# Mutational analysis of a minibinder against an NAD(P)H-dependent oxidoreductase

Target, an NAD(P)H-dependent oxidoreductase from the Terrabacteria group: MNIQFQLFGYTPVLEKADRVVLQFPIQWYSSPALLKQWEDQVLTYGWAYGNKGTALHGKELLIAVTVGADNYGHDDFVGYTIDELLRPLQATSHLIGMRYLKPFAVMGASSISDENLQKAAEEYEQYLQKDVATLGTFE

Starting minibinder, 68 residues: PKKYLVESDRGQRLIVDDDAQAELLEAAKKNLAEDPGVLVIASNEADPDNLPVPISPALGDVRITRIQ

Predicted starting complex, target first:
């Protein structure tokens, strides 16, 4: 498949944004494959990084995920926190000069009640607009 | 299992099979009508027909339709 994401006009929309949010379900402890391909095609040398690649500097990067299970953490089956599994995106944020915000996560999404899902959606709505702390590299 | 079709005015589409993702997308639509400085890029499965969908007032509307 020859997908040319630049033809969808991402560059001017990204340049105008103050906060870029990548929203996706965790799949195999990572992002969907097409989101990775989007990153590869859109975050280009000389625009996002490298010499004169400052287009995203100072903008915020927020990762927003849903996670089917809730057995993540150092004392749980998975053995890693969601924040740890998202480190490749945090590393990407450092290279492209974005401030990496603490990710938003809906844990246990495959079994979440309608009431708790509604509460999570209300929290997300606020999270999109509020000041959110950056996540430290070793957090 | 519930499925939702997400379509942009720019021709991107994806299928979401997670109720939580659909609810977060509805929240994102509501938020972006109020704050054009926030850009949400929604992605799902690694299916070539399920392109990431950008949600921003500058890009036109995004429709979310339950299809299953």
């Amino acid at each position: 498949m020859n997908i040319q994401f630049q033809l969808f006009g991402y560059t001017p929309v990204l340049e105008k944004a103050d906060r870029v949010v990548l929203q996706f379900p965790i799949q195999w402890y990572s992002s969907p494959a097409l989101l990775k391909q989007w990153e590869d095609q859109v975050l280009t040398y000389g625009w996002a990084y490298g010499n004169k690649g400052t287009a995203l500097h100072g903008k915020e990067l927020l990762i927003a995920v849903t996670v089917g299970a809730d057995n993540y953490g150092h004392d749980d089956f998975v053995g890693y926190t969601i924040d740890e599994l998202l480190r490749p995106l945090q590393a990407t944020s450092h290279l492209i000069g974005m401030r990496y915000l603490k990710p938003f996560a809906v844990m246990g999404a495959s079994s979440i009640s309608d009431e708790n899902l509604q509460k999570a959606a209300e929290e997300y709505e606020q999270y999109l607009q509020k000041d959110v702390a950056t996540l430290g590299t070793f957090e | 299992p519930k499925k939702y079709l997400v379509e942009s005015d720019r021709g991107q589409r994806l299928i979401v099979d997670d109720d939580a993702q659909a609810e977060l997308l509805e929240a994102a639509k509501k938020n972006l009508a109020e704050d054009p400085g926030v850009l949400v890029i929604a992605s799902n499965e690694a299916d070539p027909d399920n392109l990431p969908v950008p949600i921003s007032p500058a890009l036109g509307d995004v429709r979310i339709t339950r299809i299953q």

The site comprised a target strand running from Arg19 to Pro25 and the surfaces on either side. The binder's third strand paired with it through backbone hydrogen bonds. The binder's first helix lay against target Thr66, Val106 and the helix spanning Leu117 to Gln129, while the segment after its third strand reached target Phe5, Tyr10 and Trp38.

All structures and changes in binding described here were predicted by computation, and none was measured. Each mutant was built from and compared with the baseline, the best design up to that point.

## 1. Tyrosine in place of Asp18

Tyrosine in place of binder Asp18 was predicted to destabilize the complex. This loop residue exchanged a hydrogen bond to target Thr66 for packing against target Pro25. The bulky ring may have fitted poorly at the approach to the binder's helix.

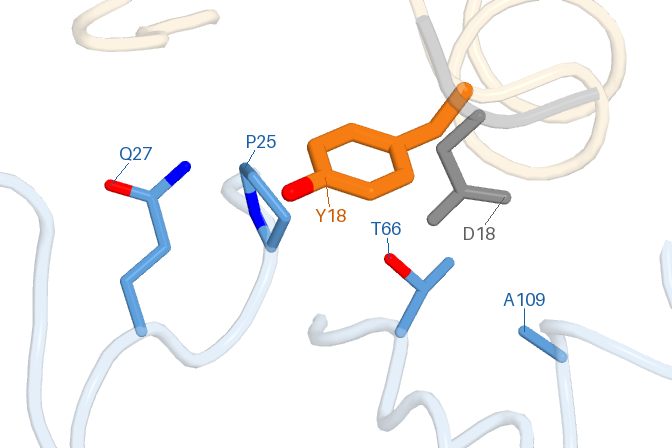
Binder Asp18 (old side chain, gray) and its tyrosine replacement (new, orange) near Pro25 and Thr66 of the target (blue). Only one of the repeated predictions is pictured each time, with dashes for its possible hydrogen bonds; the text counts only contacts that most of the models share.

## 2. Positions 42, 51 and 59

Glutamate in place of Ala42, valine in place of Leu51 and lysine in place of Leu59 left the ranking essentially unchanged. On the binder's third strand, Glu42 gained a hydrogen bond to target Gln23, while binder Leu25 lost contact with that residue. Both loop replacements kept their target partners: Phe5 and Phe8 for Val51, and Val13 for Lys59. Gains and losses may have cancelled.

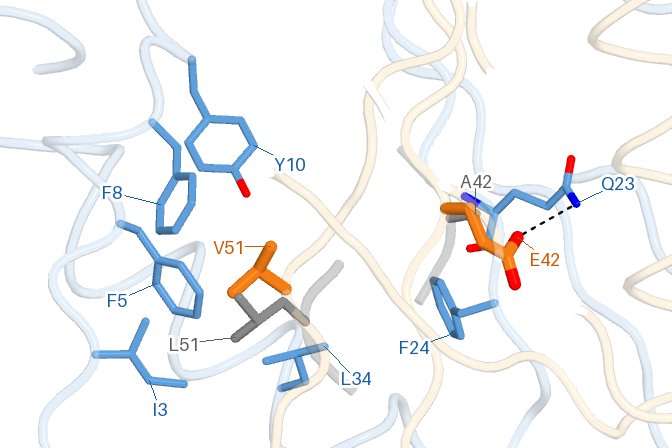
Valine at binder position 51 and glutamate at 42, with target Phe5, Phe8 and Gln23.

## 3. Leucine in place of Asp19

Leucine in place of Asp19, in the binder's helix, was predicted to be tolerated, without benefit. It packed against target Leu117, which aspartate had only grazed. Binder Asp18 lost its hydrogen bond to target Thr66, suggesting that this bond was dispensable or that the new packing compensated.

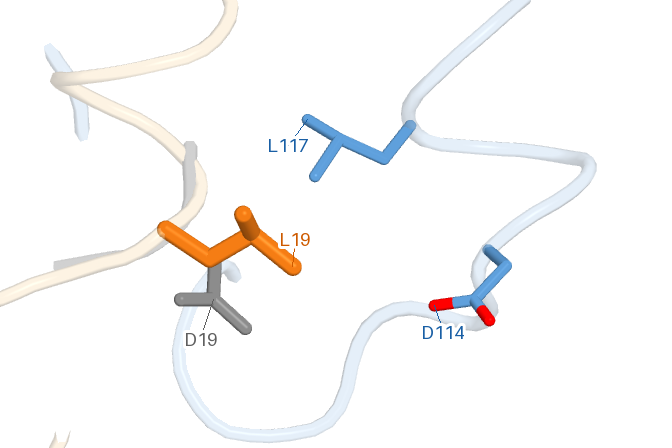
Leucine at binder position 19, with target Asp114 and Leu117.

## 4. Positions 28, 50 and 52

With valine in place of Ala28, glutamine in place of Asn50 and tyrosine in place of Pro52, the mutant ranked level with the baseline. Val28, in the helix, rested on target Tyr124, and Gln50 remained peripheral. In the loop, Tyr52 kept proline's contact with target Trp38 and hydrogen-bonded to the backbone of target Leu34 and Trp38, but gave up target Phe5 and Tyr10.

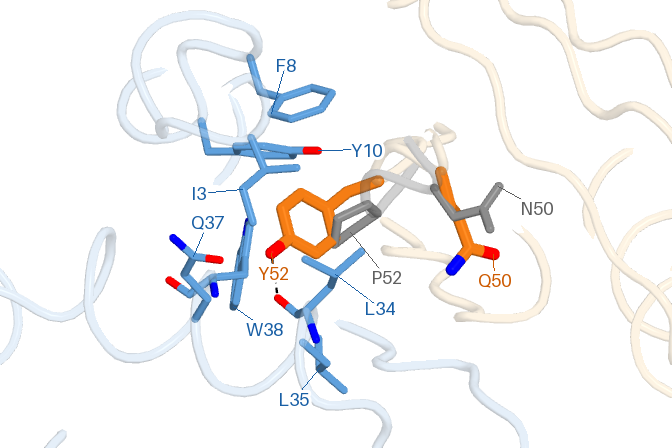
Tyrosine at binder position 52 and glutamine at 50, with target Tyr10, Leu34 and Trp38.

## 5. Positions 18, 20 and 45

The predicted effect of glycine in place of Asp18, methionine in place of Ala20 and glutamine in place of Glu45 was neutral. From the helix, Met20 reached beyond target Thr66 to Val106, Ala109, Leu117 and Ala120. Gly18 made no lasting contact, Gln45 stayed marginal, and binder Gln21 lost a backbone hydrogen bond to target Gln23. Since Asp18 could be removed here, the earlier tyrosine penalty more plausibly reflected the added ring.

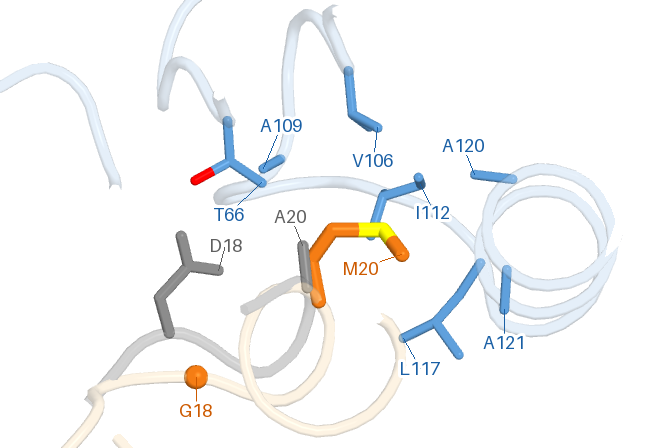
Methionine at binder position 20 and glycine at 18, with target Thr66, Val106 and Leu117.

## 6. Positions 12, 45 and 47

Tyrosine in place of Gln12, histidine in place of Glu45 and methionine in place of Asp47 were together predicted to be severely damaging. No reliable binding geometry emerged. The original residues, one in the second strand and two in a loop, had only brushed the target, so their contacts did not explain the loss.

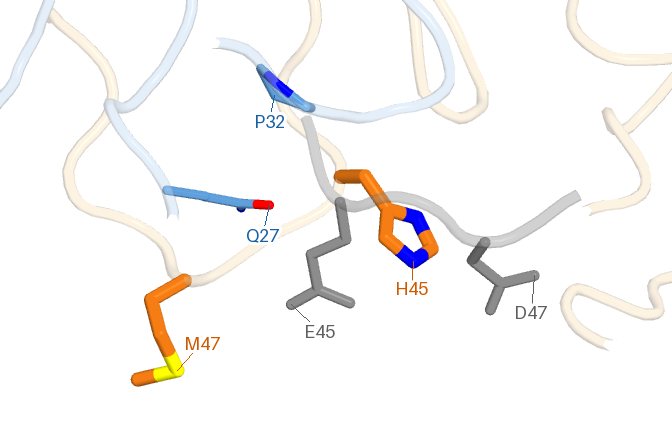
Histidine at binder position 45 and methionine at 47, with target Gln27 and Pro32.

## 7. Aspartate in place of Pro48

Aspartate in place of Pro48 ranked about the same as the baseline. The loop position lost its contact with target Met1, and binder Leu51 separated from target Phe8. These contacts near the target's N-terminus apparently contributed little.

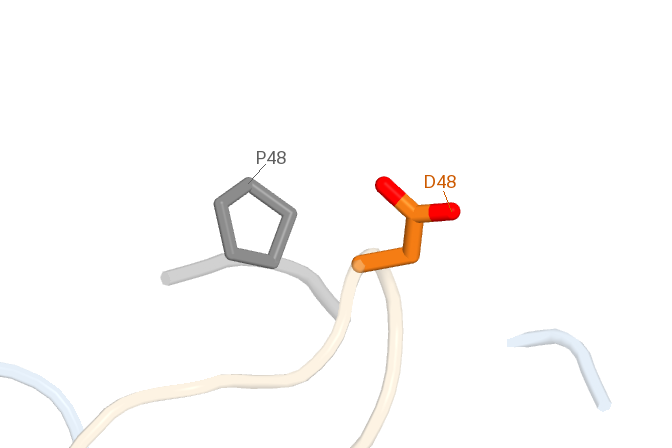
Aspartate at binder position 48, with the old binder superimposed on the new pose and no target residue near enough to draw.

## 8. Proline in place of Asp35

Proline in place of Asp35 was predicted to destabilize the complex greatly. Aspartate had made only a glancing contact with target Gln129; proline made no steady contact, and the binder adopted a different pose. Proline's restricted backbone may have distorted the loop leading from the helix into the pairing strand.

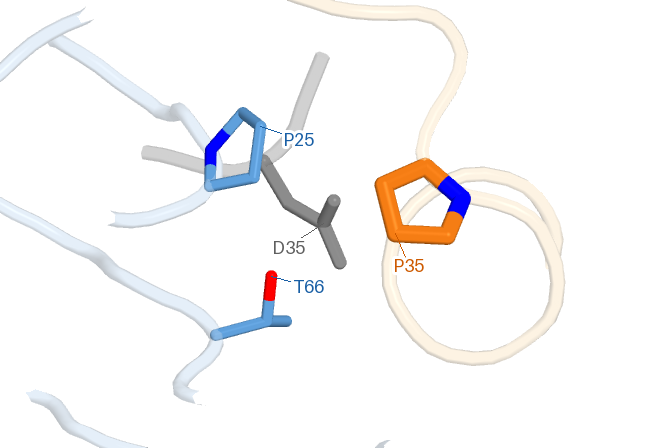
Proline at binder position 35, with target Pro25 and Thr66 and the old binder superimposed on the new pose.

## 9. Positions 38, 40 and 41

The mutant carrying glutamate in place of Val38, asparagine in place of Val40 and arginine in place of Ile41 ranked far lower. It could not be placed on the target with confidence. In the baseline's pairing strand, Val40 had packed against target Val21, and Ile41 against target Leu22 and Trp38. Polar and charged groups probably suited this hydrophobic surface poorly, although no single mutation could be blamed.

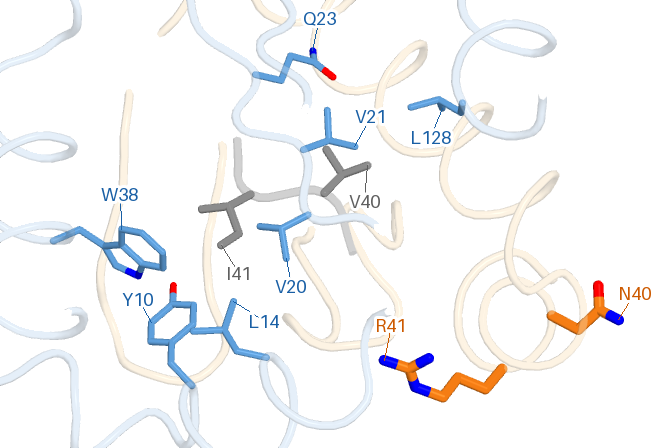
Arginine at binder position 41 and asparagine at 40, overlaid on the baseline pose near target Tyr10, Val21 and Trp38.

## 10. Threonine in place of Ser43

For threonine in place of Ser43, the predicted effect was strongly negative. Serine had paired through its backbone with target Gln23 and touched target Leu35, whereas the mutant had no dependable docked position. Threonine branches at the beta carbon, and a branch so near the backbone may have crowded this end of the paired strands.

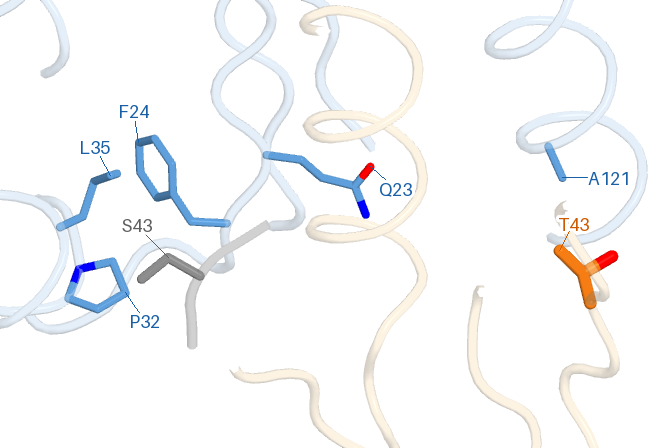
Threonine at binder position 43, overlaid on the baseline pose near target Gln23, Phe24 and Leu35.

## 11. Alanine in place of Val40

Alanine in place of Val40 was predicted to be tolerated. The shorter side chain lost most of its contact with target Val21, yet the ranking held, so full packing at this strand position appeared unnecessary. The starting design remained the baseline.

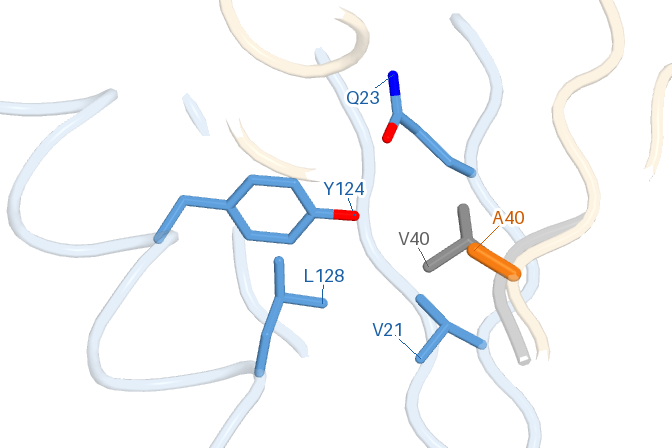
Alanine at binder position 40, with target Val21, Tyr124 and Leu128.

## 12. Alanine in place of Asn31

Alanine in place of Asn31 was predicted to stabilize the complex and was carried forward. This helix position kept its packing on target Leu128 and Gln129, added target Glu125, and formed a hydrogen bond from its backbone to Gln129. A small, helix-favoring side chain may have let the binder and target helices sit more snugly together.

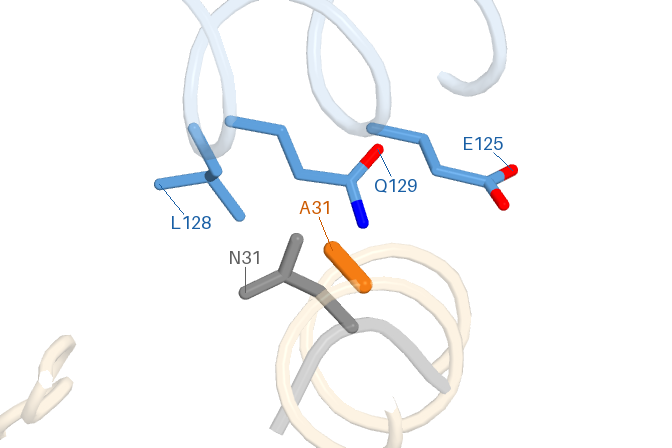
Alanine at binder position 31, with target Glu125, Leu128 and Gln129.

## 13. Glutamate in place of Asp49

Added to the Ala31 design, glutamate in place of Asp49 ranked higher and entered the baseline. The loop residue itself only shifted from skimming target Met1 to skimming target Leu34. Nearby, binder Glu45 gained packing on target Pro32 and a hydrogen bond to the backbone of target Ala33, so the benefit may have come indirectly through the loop's conformation.

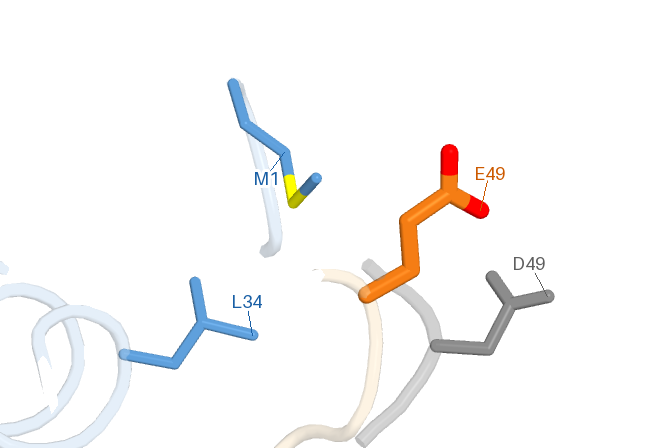
Glutamate at binder position 49, with target Met1 and Leu34.

## 14. Positions 44, 50 and 52

Aspartate in place of both Asn44 and Asn50, with isoleucine in place of Pro52, had no appreciable predicted effect and was not retained. The aspartates kept the loop contacts of the asparagines. Ile52 added target Phe5 to proline's hydrophobic partners, and its backbone hydrogen bond moved from target Tyr10 to Gln4. Binder Ser43 meanwhile lost target Leu35.

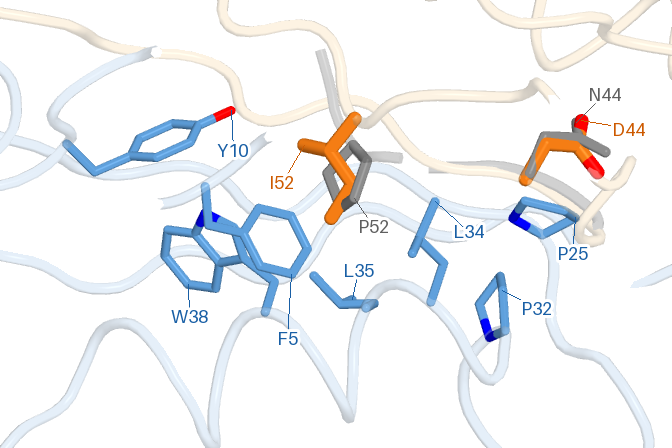
Isoleucine at binder position 52 and aspartate at 44, with target Phe5, Pro25, Leu35 and Trp38.

## 15. Positions 2, 43 and 51

Alanine in place of Lys2, phenylalanine in place of Ser43 and glutamate in place of Leu51 were predicted to be advantageous, and all three were kept. Phe43 preserved the backbone pairing with target Gln23 and extended its packing from target Leu35 to Leu22, Leu34 and Trp38. Position 2 stayed off the interface, while Glu51 largely gave up leucine's contacts with target Ile3, Gln6 and Leu34.

Filling a hydrophobic pocket with a ring was a plausible source of the gain, although no mutant isolated it. Phenylalanine is larger than threonine but unbranched at the beta carbon, which suggested that shape, more than size, had counted against threonine.

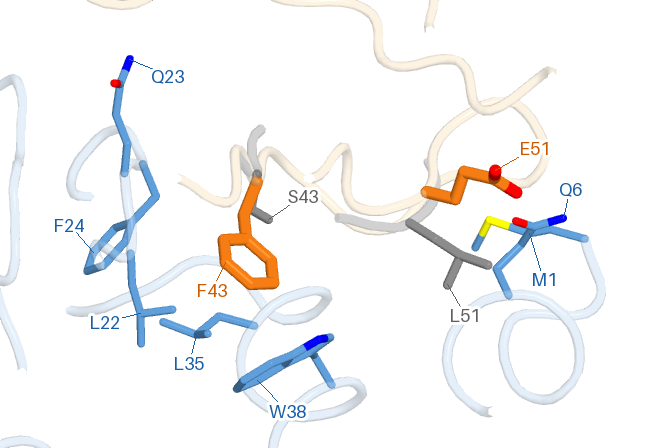
Phenylalanine at binder position 43 and glutamate at 51, with target Gln6, Leu22, Leu35 and Trp38.

## 16. Leucine in place of Ala20

Leucine in place of Ala20 ranked alongside the new baseline and was not adopted. It added packing on target Val106, Ala109, Ile112 and Leu117, but neighboring binder Gln21 lost its hydrogen bonds to target Gln23 and Phe24. As with methionine here, hydrophobic gains may have been offset by polar losses.

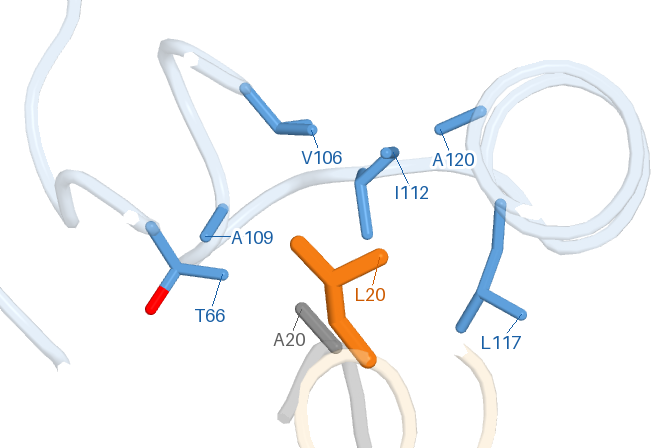
Leucine at binder position 20, with target Thr66, Val106, Ile112 and Leu117.

## The best design and what the predictions favored

The best design came from mutant 15: PAKYLVESDRGQRLIVDDDAQAELLEAAKKALAEDPGVLVIAFNEADPENEPVPISPALGDVRITRIQ

It carried Ala2, Ala31, Phe43, Glu49 and Glu51, ranked far higher than the start, and had a confidently predicted interface.

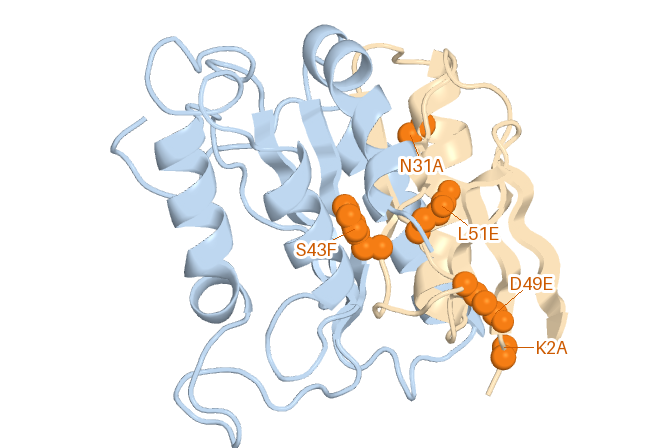
The final complex, with the target pale blue, the binder pale orange and side chains that differ from the start as orange spheres.

The predictions favored a binder strand whose backbone paired with target Arg19, Val21 and Gln23 and whose side chains were hydrophobic: Leu39 against target Val13 and Leu14, and Ile41 and the aromatic Phe43 against target Leu22 and Trp38. In the binder's helix, the favored design used polar Gln21 to hydrogen-bond with target Gln23, Phe24 and Thr66, hydrophobic Leu24 to cover target Val106 and Tyr124, and small Ala31 to meet the target helix. In the loop, glutamate was preferred to aspartate at binder position 49.

The predictions argued against tyrosine at binder position 18, proline at 35, threonine at 43, polar or charged residues jointly at 38, 40 and 41, and the combination of Tyr12, His45 and Met47. Extra hydrophobic contact at binder positions 19, 20 and 28 brought no net predicted gain in the mutants tested, each of which also lost existing contacts.